# A minibinder for a reverse transcriptase homolog

The starting design is a 64-residue minibinder that lays its fourth strand between two stretches of its target, a reverse transcriptase homolog from Oscillatoriophycideae (possibly a single domain of it). Every structure and binding outcome here is computed, and none is measured.

Target: MVVILKPLDDADKILKDIQEFLAIRGLKVSERKTKLLLATDGFDFLGWHFKVQTNGKFRCVPSKDNYKAFRQKVKEIVNCSNYGARAKAEKLAPLVRGWRNYHRYCRMDSSRFSLWRTAHRAFKVFNKEKKLNRYTATELIKKAFPAVPYSENRYVNVKGNKSPYDGDEVYWSKRNSKLYDGATSKMY

Starting design: QEIILVIDRQYFNENGIPQYFILNLRDEDGKVLDSLTIYLSDDDSIDDRTNFRVLVIEEISYIN

Predicted complex (target, then binder):
Amino acid sequence: MVVILKPLDDADKILKDIQEFLAIRGLKVSERKTKLLLATDGFDFLGWHFKVQTNGKFRCVPSKDNYKAFRQKVKEIVNCSNYGARAKAEKLAPLVRGWRNYHRYCRMDSSRFSLWRTAHRAFKVFNKEKKLNRYTATELIKKAFPAVPYSENRYVNVKGNKSPYDGDEVYWSKRNSKLYDGATSKMY
Amino acid sequence: QEIILVIDRQYFNENGIPQYFILNLRDEDGKVLDSLTIYLSDDDSIDDRTNFRVLVIEEISYIN
Repeated sequence: MVVILKPLDDADKILKDIQEFLAIRGLKVSERKTKLLLATDGFDFLGWHFKVQTNGKFRCVPSKDNYKAFRQKVKEIVNCSNYGARAKAEKLAPLVRGWRNYHRYCRMDSSRFSLWRTAHRAFKVFNKEKKLNRYTATELIKKAFPAVPYSENRYVNVKGNKSPYDGDEVYWSKRNSKLYDGATSKMY
Repeated sequence: QEIILVIDRQYFNENGIPQYFILNLRDEDGKVLDSLTIYLSDDDSIDDRTNFRVLVIEEISYIN
């Protein structure tokens, strides 16, 4: 359970009122697992990490543990010796779709949560498979990790007030891979 | 009957400033057994969201 409080709210009184309400029904909070945090400290909830940045903007990203679990699932499929690359791509595609759908409102434009590295590691495994040419390996990776744009409401955060819409064609041509996540034409 | 779920619902004004929240105790069928409404402070001044706090309650258990 998560409650957002204003600076002048009496958090100790609010927690006491909650505890008294629960105690009527024989319930208690775990003091060890009950925390009062600044919104800028960030917190994990339901596999997401929520945080107010120091500039006042709200941010939602995958939690560290949820992202680690996702990468482990991908690694298990990619490194499985029982399947060829086509079967691996077919198993990866729904996993990647589920991951993207679950995090569709998250800010995914940092290299930390980019699928490009994950797709590239899978490509290295596919490209080592005998009787599989480089073009076919690339097409399987594009099927498993199709390139999608980040949210249209998101900017590539770099130094200063850069935006995809600021008209700086030289800068953005060098940064094009940061606007899309997944397998791109530059995978190989 | 067993109390299974405590559901928190928080209400914000048009400027995204939190106003109050409702804590519901429900049975296994989802019927509300009891409810607590907590009204937050009357300070509606637009504040820097970096000064907001978050109360996190991860675990609720029976007293034994």

Binder residues 53 to 57 make backbone hydrogen bonds alternately with the target's N-terminal strand and its strand around Leu37. The binder's second and third strands cover a target helix bearing Ile14, Ile18 and Phe21, and binder loops surround target Lys6 to Asp9.

All mutations are in the binder. Each variant is built on, and compared with, the incumbent, the best design up to that point.

## The helix face and the paired strand

Problem: What do Leu36Met and Ile38Leu do in the third strand?

Solution: Predicted stability is about the same. Met36 keeps target Phe21 but loses Ile18, while Leu38 keeps target Ile18 and trades Ile14 for Asp17. The helix seems to accept some reshuffling of its nonpolar cover.

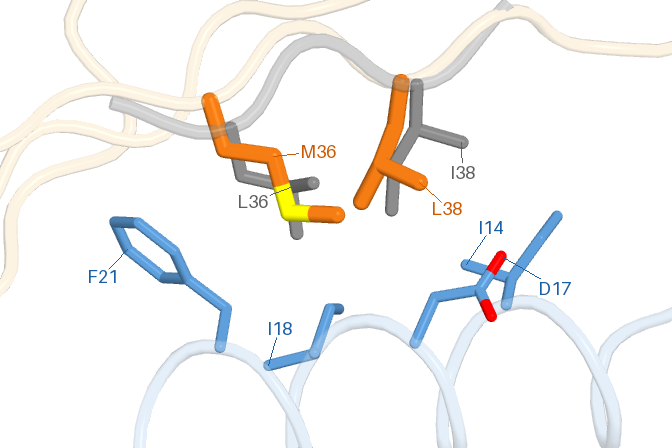
Ile38Leu and Leu36Met beside target Ile14, Asp17, Ile18 and Phe21, with old side chains gray, new ones orange and target residues blue. Only one of the repeated predictions is pictured each time, with dashes for its possible hydrogen bonds; the text follows the consensus of the predictions, so the two can differ.

Problem: How do Ile57Val and Glu58Ala fare at the end of the fourth strand?

Solution: They leave predicted stability level. The shorter Val57 still touches target Met1 and Val29 but no longer reaches Ile18. Ala58 stays against target Lys33 while its backbone bonding shifts to Ser30 and Thr34, which may offset that loss.

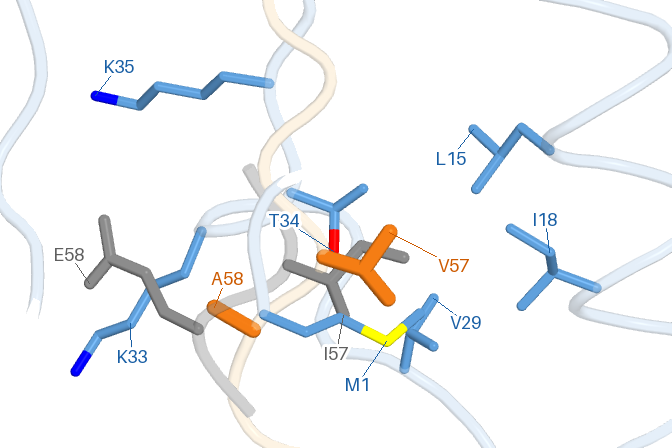
Ile57Val and Glu58Ala near target Met1, Ile18, Val29 and Lys33.

Problem: What follows from the loop mutations Asp42Pro and Glu59Ser?

Solution: No clear change is predicted. Position 42 only grazes target Lys6 in either form. Ser59 gives up the salt bridge to target Lys33 but retains the backbone bond to Ser30, suggesting that the charge pair contributes little.

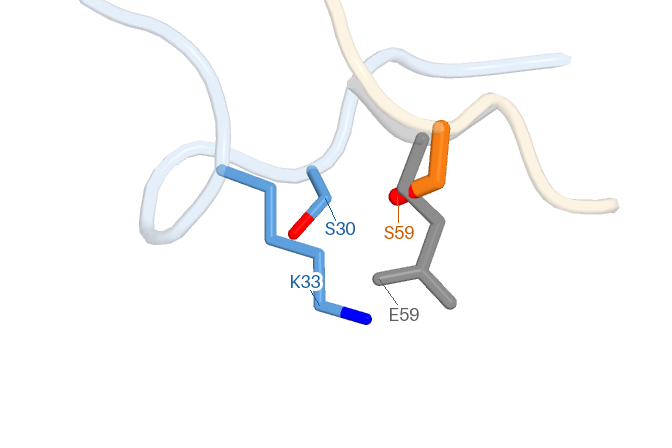
Glu59Ser with target Ser30 and Lys33.

Problem: What if Leu36Met is paired with Leu55Ala, in the middle of the fourth strand?

Solution: The pair is predicted to destabilize the complex. Ala55 keeps the backbone bond to target Val3, but Met36 and binder Phe21 both lose target Ile18, and binder Ile60 loses target Leu22. Since Met36 was tolerated earlier, suspicion falls on alanine, which may leave a cavity and favors strands less. Neither mutation is tested alone, so the earlier design stays on without a proven culprit.

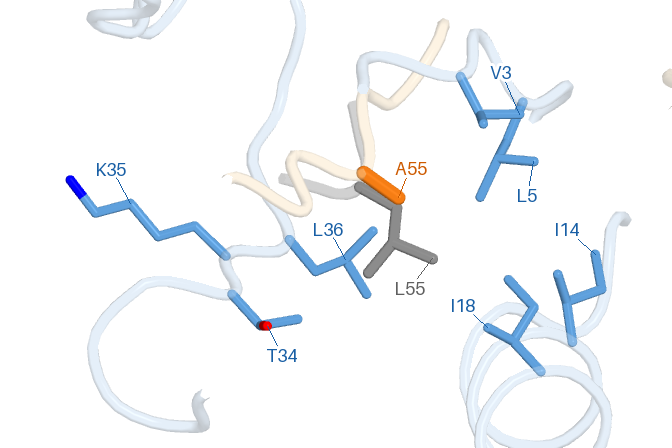
Leu55Ala among target Val3, Leu5, Ile14, Ile18 and Leu36.

Problem: How does the fourth strand respond to Arg53His and Leu55Met?

Solution: The complex is predicted to be about as stable. His53 still pairs with the backbone of target Leu5 but lacks arginine's hydrogen bonds to the Pro7 and Asp9 backbone. Flexible Met55 reaches target Leu5, Ala11, Ile14 and Leu15, so a loss and a gain may cancel.

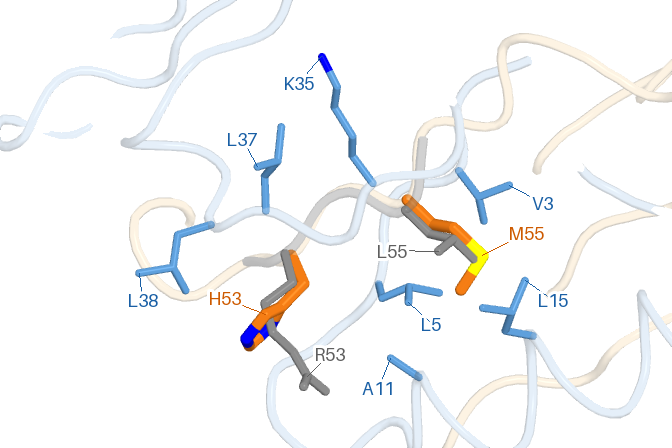
Arg53His and Leu55Met with target Leu5, Ala11, Leu15 and Leu38.

## The loops and neighboring strands

Problem: What is the effect of Asp43Gln and Glu58Asp, both in loops?

Solution: Stability is essentially unchanged in the prediction. Gln43 rests against target Lys6 and Leu8 without the former backbone bond to Lys6, and binder Asp44 loses its salt bridge to that lysine. Asp58 holds target Lys33 as glutamate did. These polar contacts around Lys6 appear dispensable.

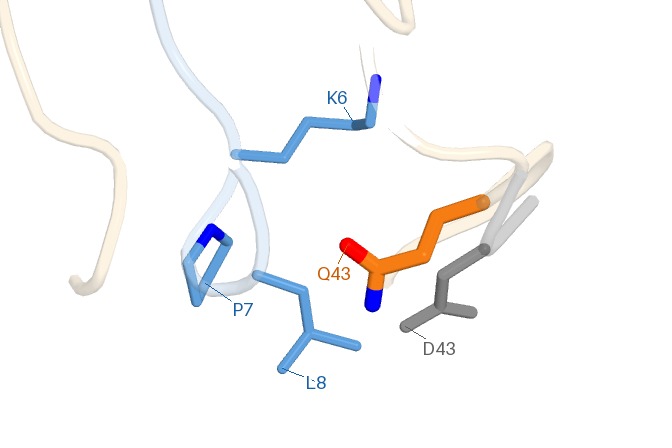
Asp43Gln beside target Lys6, Pro7 and Leu8.

Problem: What happens with Asp44Glu in a loop and Leu55Arg in the paired strand?

Solution: The predicted effect is neutral. Glu44 loses the salt bridge to target Lys6. Arg55 preserves the strand pairing and touches target Leu15 and Leu36, plausibly because its long aliphatic stem can stand in for leucine.

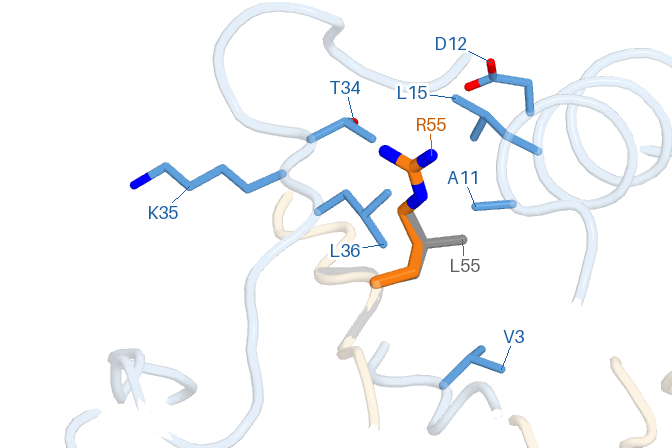
Leu55Arg near target Val3, Leu15 and Leu36.

Problem: How do Leu33Glu, in the third strand, and Asp47Met, in a loop, compare with the incumbent?

Solution: They are predicted neither to stabilize nor to destabilize the complex. Glu33 loses a backbone hydrogen bond to target Arg25 and, despite its opposite charge, forms no lasting salt bridge. Position 47 has no consistent target contact before or after.

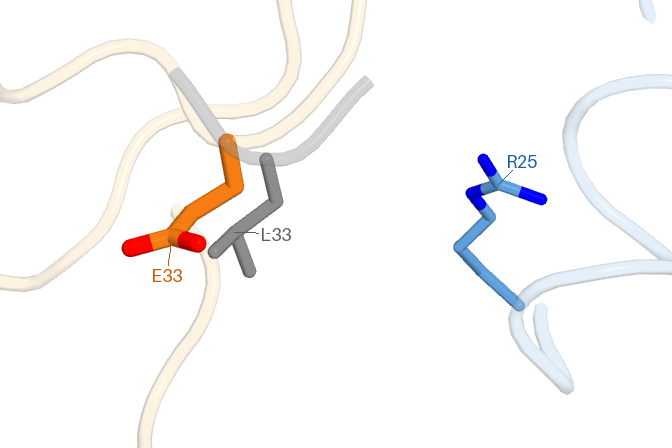
Leu33Glu and target Arg25.

Problem: What if Leu55Arg comes with Glu59Gln?

Solution: Modelled stability holds steady. Arg55 lies along target Leu15, Lys35 and Leu36. Neutral Gln59 still touches target Ser30 and Lys33 without the salt bridge, while binder Glu58 gains one to target Lys35. As with serine, position 59 seems not to need its charge.

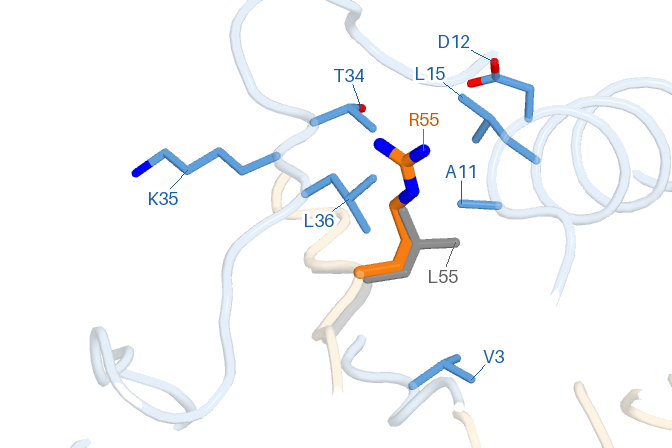
Leu55Arg with target Leu15, Lys35 and Leu36.

Problem: What do the loop mutations Asp43Lys and Arg49Val bring?

Solution: They make little predicted difference. Lys43 drops the backbone bond to target Lys6 and only brushes Leu8, which binder Asp44 now contacts. Val49 settles against target Gly56, which arginine had hardly reached. The loop apparently rearranges at little cost.

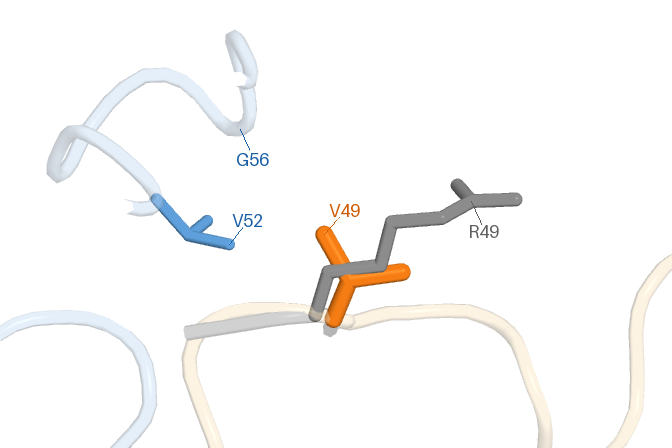
Arg49Val near target Val52 and Gly56.

Problem: How do Leu23Ile and Leu25Tyr suit the second strand?

Solution: Predicted stability matches that of the incumbent, still the starting design. Ile23 adds target Met1 and Ile18 to its contact with Phe21, and Tyr25 meets target Phe21 and Arg25 as leucine did. The extra contacts bring no evident benefit.

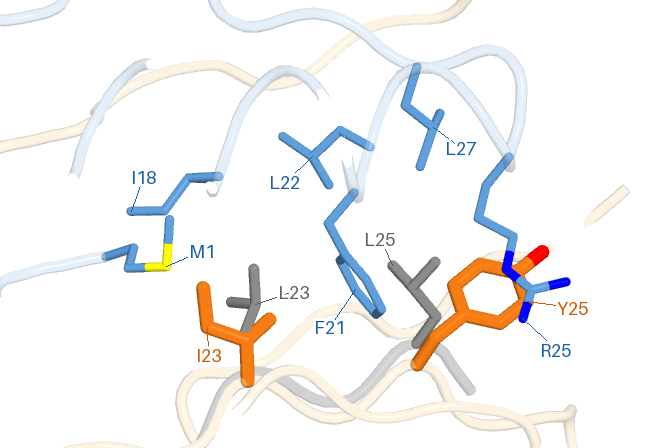
Leu25Tyr and Leu23Ile with target Met1, Ile18, Phe21 and Arg25.

## The two faces of the paired sheet

Problem: What results from Val56Leu in the fourth strand and Glu58Pro just beyond it?

Solution: This variant is predicted to stabilize the complex and becomes the incumbent. Valine touched target Phe43, whereas the longer Leu56 also reaches Phe45, a good nonpolar match. Pro58 stays against target Lys33 but loses the backbone bond to it, as expected of a residue with no amide hydrogen. Fuller packing or a stiffer loop could explain the gain, and the pair does not separate them.

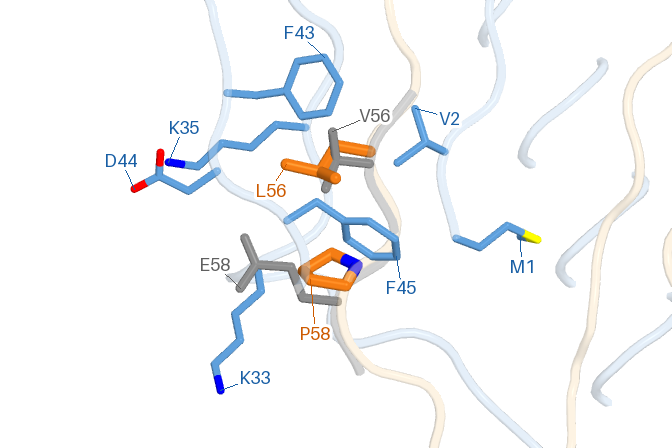
Val56Leu and Glu58Pro with target Lys33, Phe43 and Phe45.

Problem: What comes of adding Arg9Pro in a loop and Val54Ile in the fourth strand?

Solution: The prediction is a further stabilization, and both mutations are carried forward. Ile54 keeps valine's backbone bond to target Leu37 and its contacts with Ala39 and Phe43, while position 9 has no regular target contact in either form. Elsewhere, binder Leu5 gains target Leu22 and binder Ile7 gains target Met1. Isoleucine may fill its site better, or proline may reposition the binder's N-terminal segment; the contacts do not settle which.

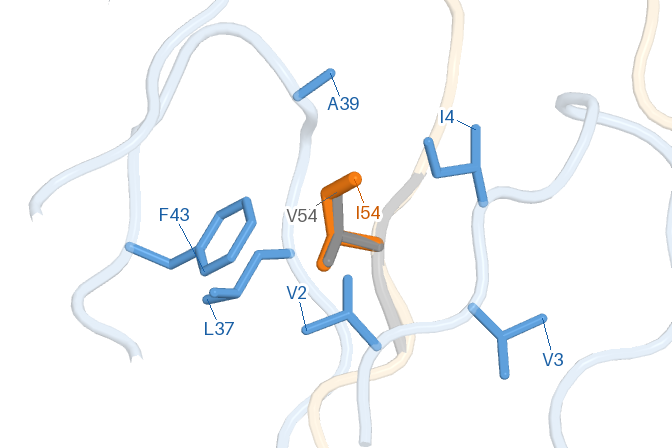
Val54Ile beside target Leu37, Ala39 and Phe43.

Problem: How do Phe21Tyr and Asp34Glu fare on the side facing the helix?

Solution: Destabilization is predicted, so the incumbent stands. Binder Phe21 nestles among target Met1, Val3, Ile14 and Ile18. Tyrosine hydrogen-bonds to the target Val2 backbone but retains only Val3 from that cluster. Glu34 keeps aspartate's salt bridge to target Arg25 and adds contact with Ile24, so the hydroxyl in a nonpolar pocket is the likelier cause.

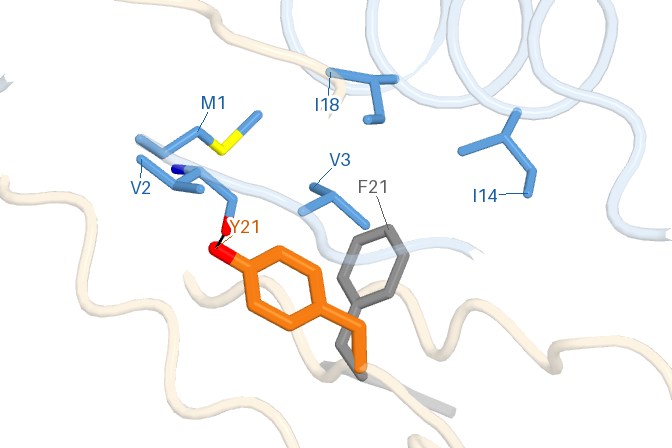
Phe21Tyr among target Met1, Val2, Val3, Ile14 and Ile18.

Problem: What do Ile3Ser, near the N-terminus, and Leu56Phe do together?

Solution: They are predicted to destabilize the complex and are not kept. The small, polar Ser3 loses isoleucine's contact with target Arg25. Phe56 keeps target Phe43 and Phe45 and adds Val2, though its rigid ring may crowd the site. Either mutation could be responsible.

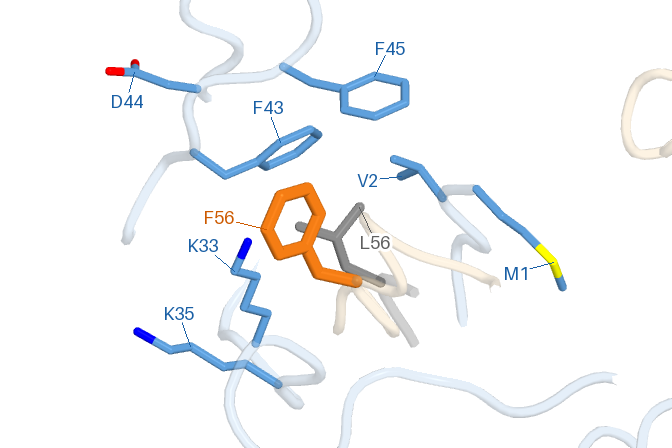
Leu56Phe with target Val2, Phe43 and Phe45.

Problem: What about Ile38Leu combined with Leu56Arg?

Solution: The modelled complex is less stable than the incumbent's. Leu38 again trades target Ile14 for Asp17, a shift tolerated earlier. Arg56 hydrogen-bonds to the target Asp44 backbone but abandons Phe43 and Phe45. Placing a charge at this aromatic patch probably accounts for the loss.

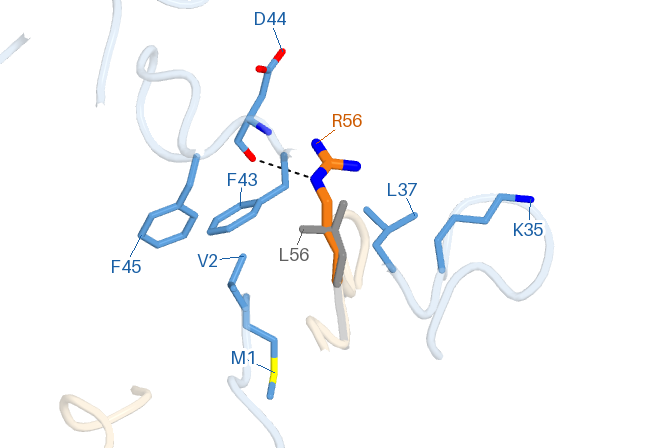
Leu56Arg near target Phe43, Asp44 and Phe45.

Problem: What if Leu56Phe is paired with Leu5Ser in the first strand?

Solution: This combination is predicted to destabilize the complex. Ser5 loses target Leu22, while Phe56 again touches target Val2, Phe43 and Phe45. Both phenylalanine variants fall short, but each also swaps a nonpolar residue for serine, so the ring cannot be blamed with certainty.

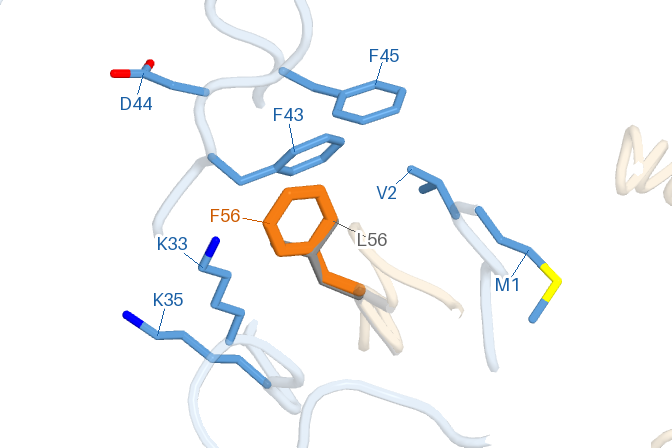
Leu56Phe beside target Val2, Lys35, Phe43 and Phe45.

## What this target wants

The best design carries Arg9Pro, Val54Ile, Val56Leu and Glu58Pro. It is predicted to form a far more stable complex than the starting design, with a confidently modelled interface.

Final design: QEIILVIDPQYFNENGIPQYFILNLRDEDGKVLDSLTIYLSDDDSIDDRTNFRILLIPEISYIN

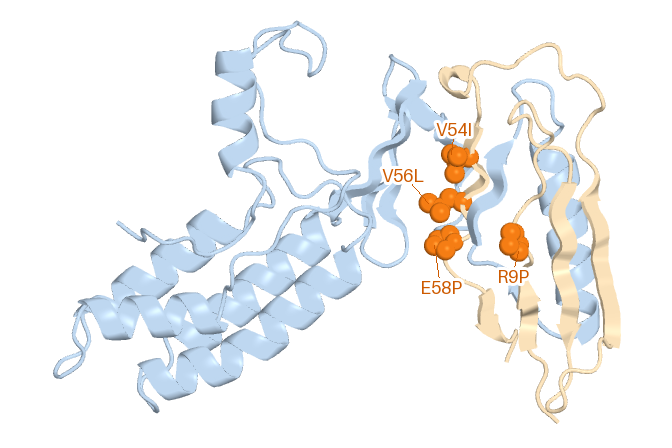
The final complex, with the target pale blue, the binder pale orange and side chains that differ from the start as orange spheres.

The predictions favor a binder strand, residues 53 to 57, paired with the target backbone on both edges. On one face they favor Ile54 and Leu56 against target Ala39, Phe43 and Phe45, each introduced alongside a proline, at 9 and 58 respectively. On the other face, binder position 55 appears to need length, accepting leucine, methionine or arginine.

Over the target helix, the predictions favor binder Phe21 in its nonpolar pocket, flanked by hydrophobic side chains at 23, 25, 36 and 38, with Ile3 and Leu5 retained. Charges at binder positions 43, 44 and 59 seem to matter little.

The substitutions to avoid, each seen only in pairs predicted to destabilize the complex, are alanine at 55, tyrosine at 21, arginine or phenylalanine at 56, and serine at 3 or 5.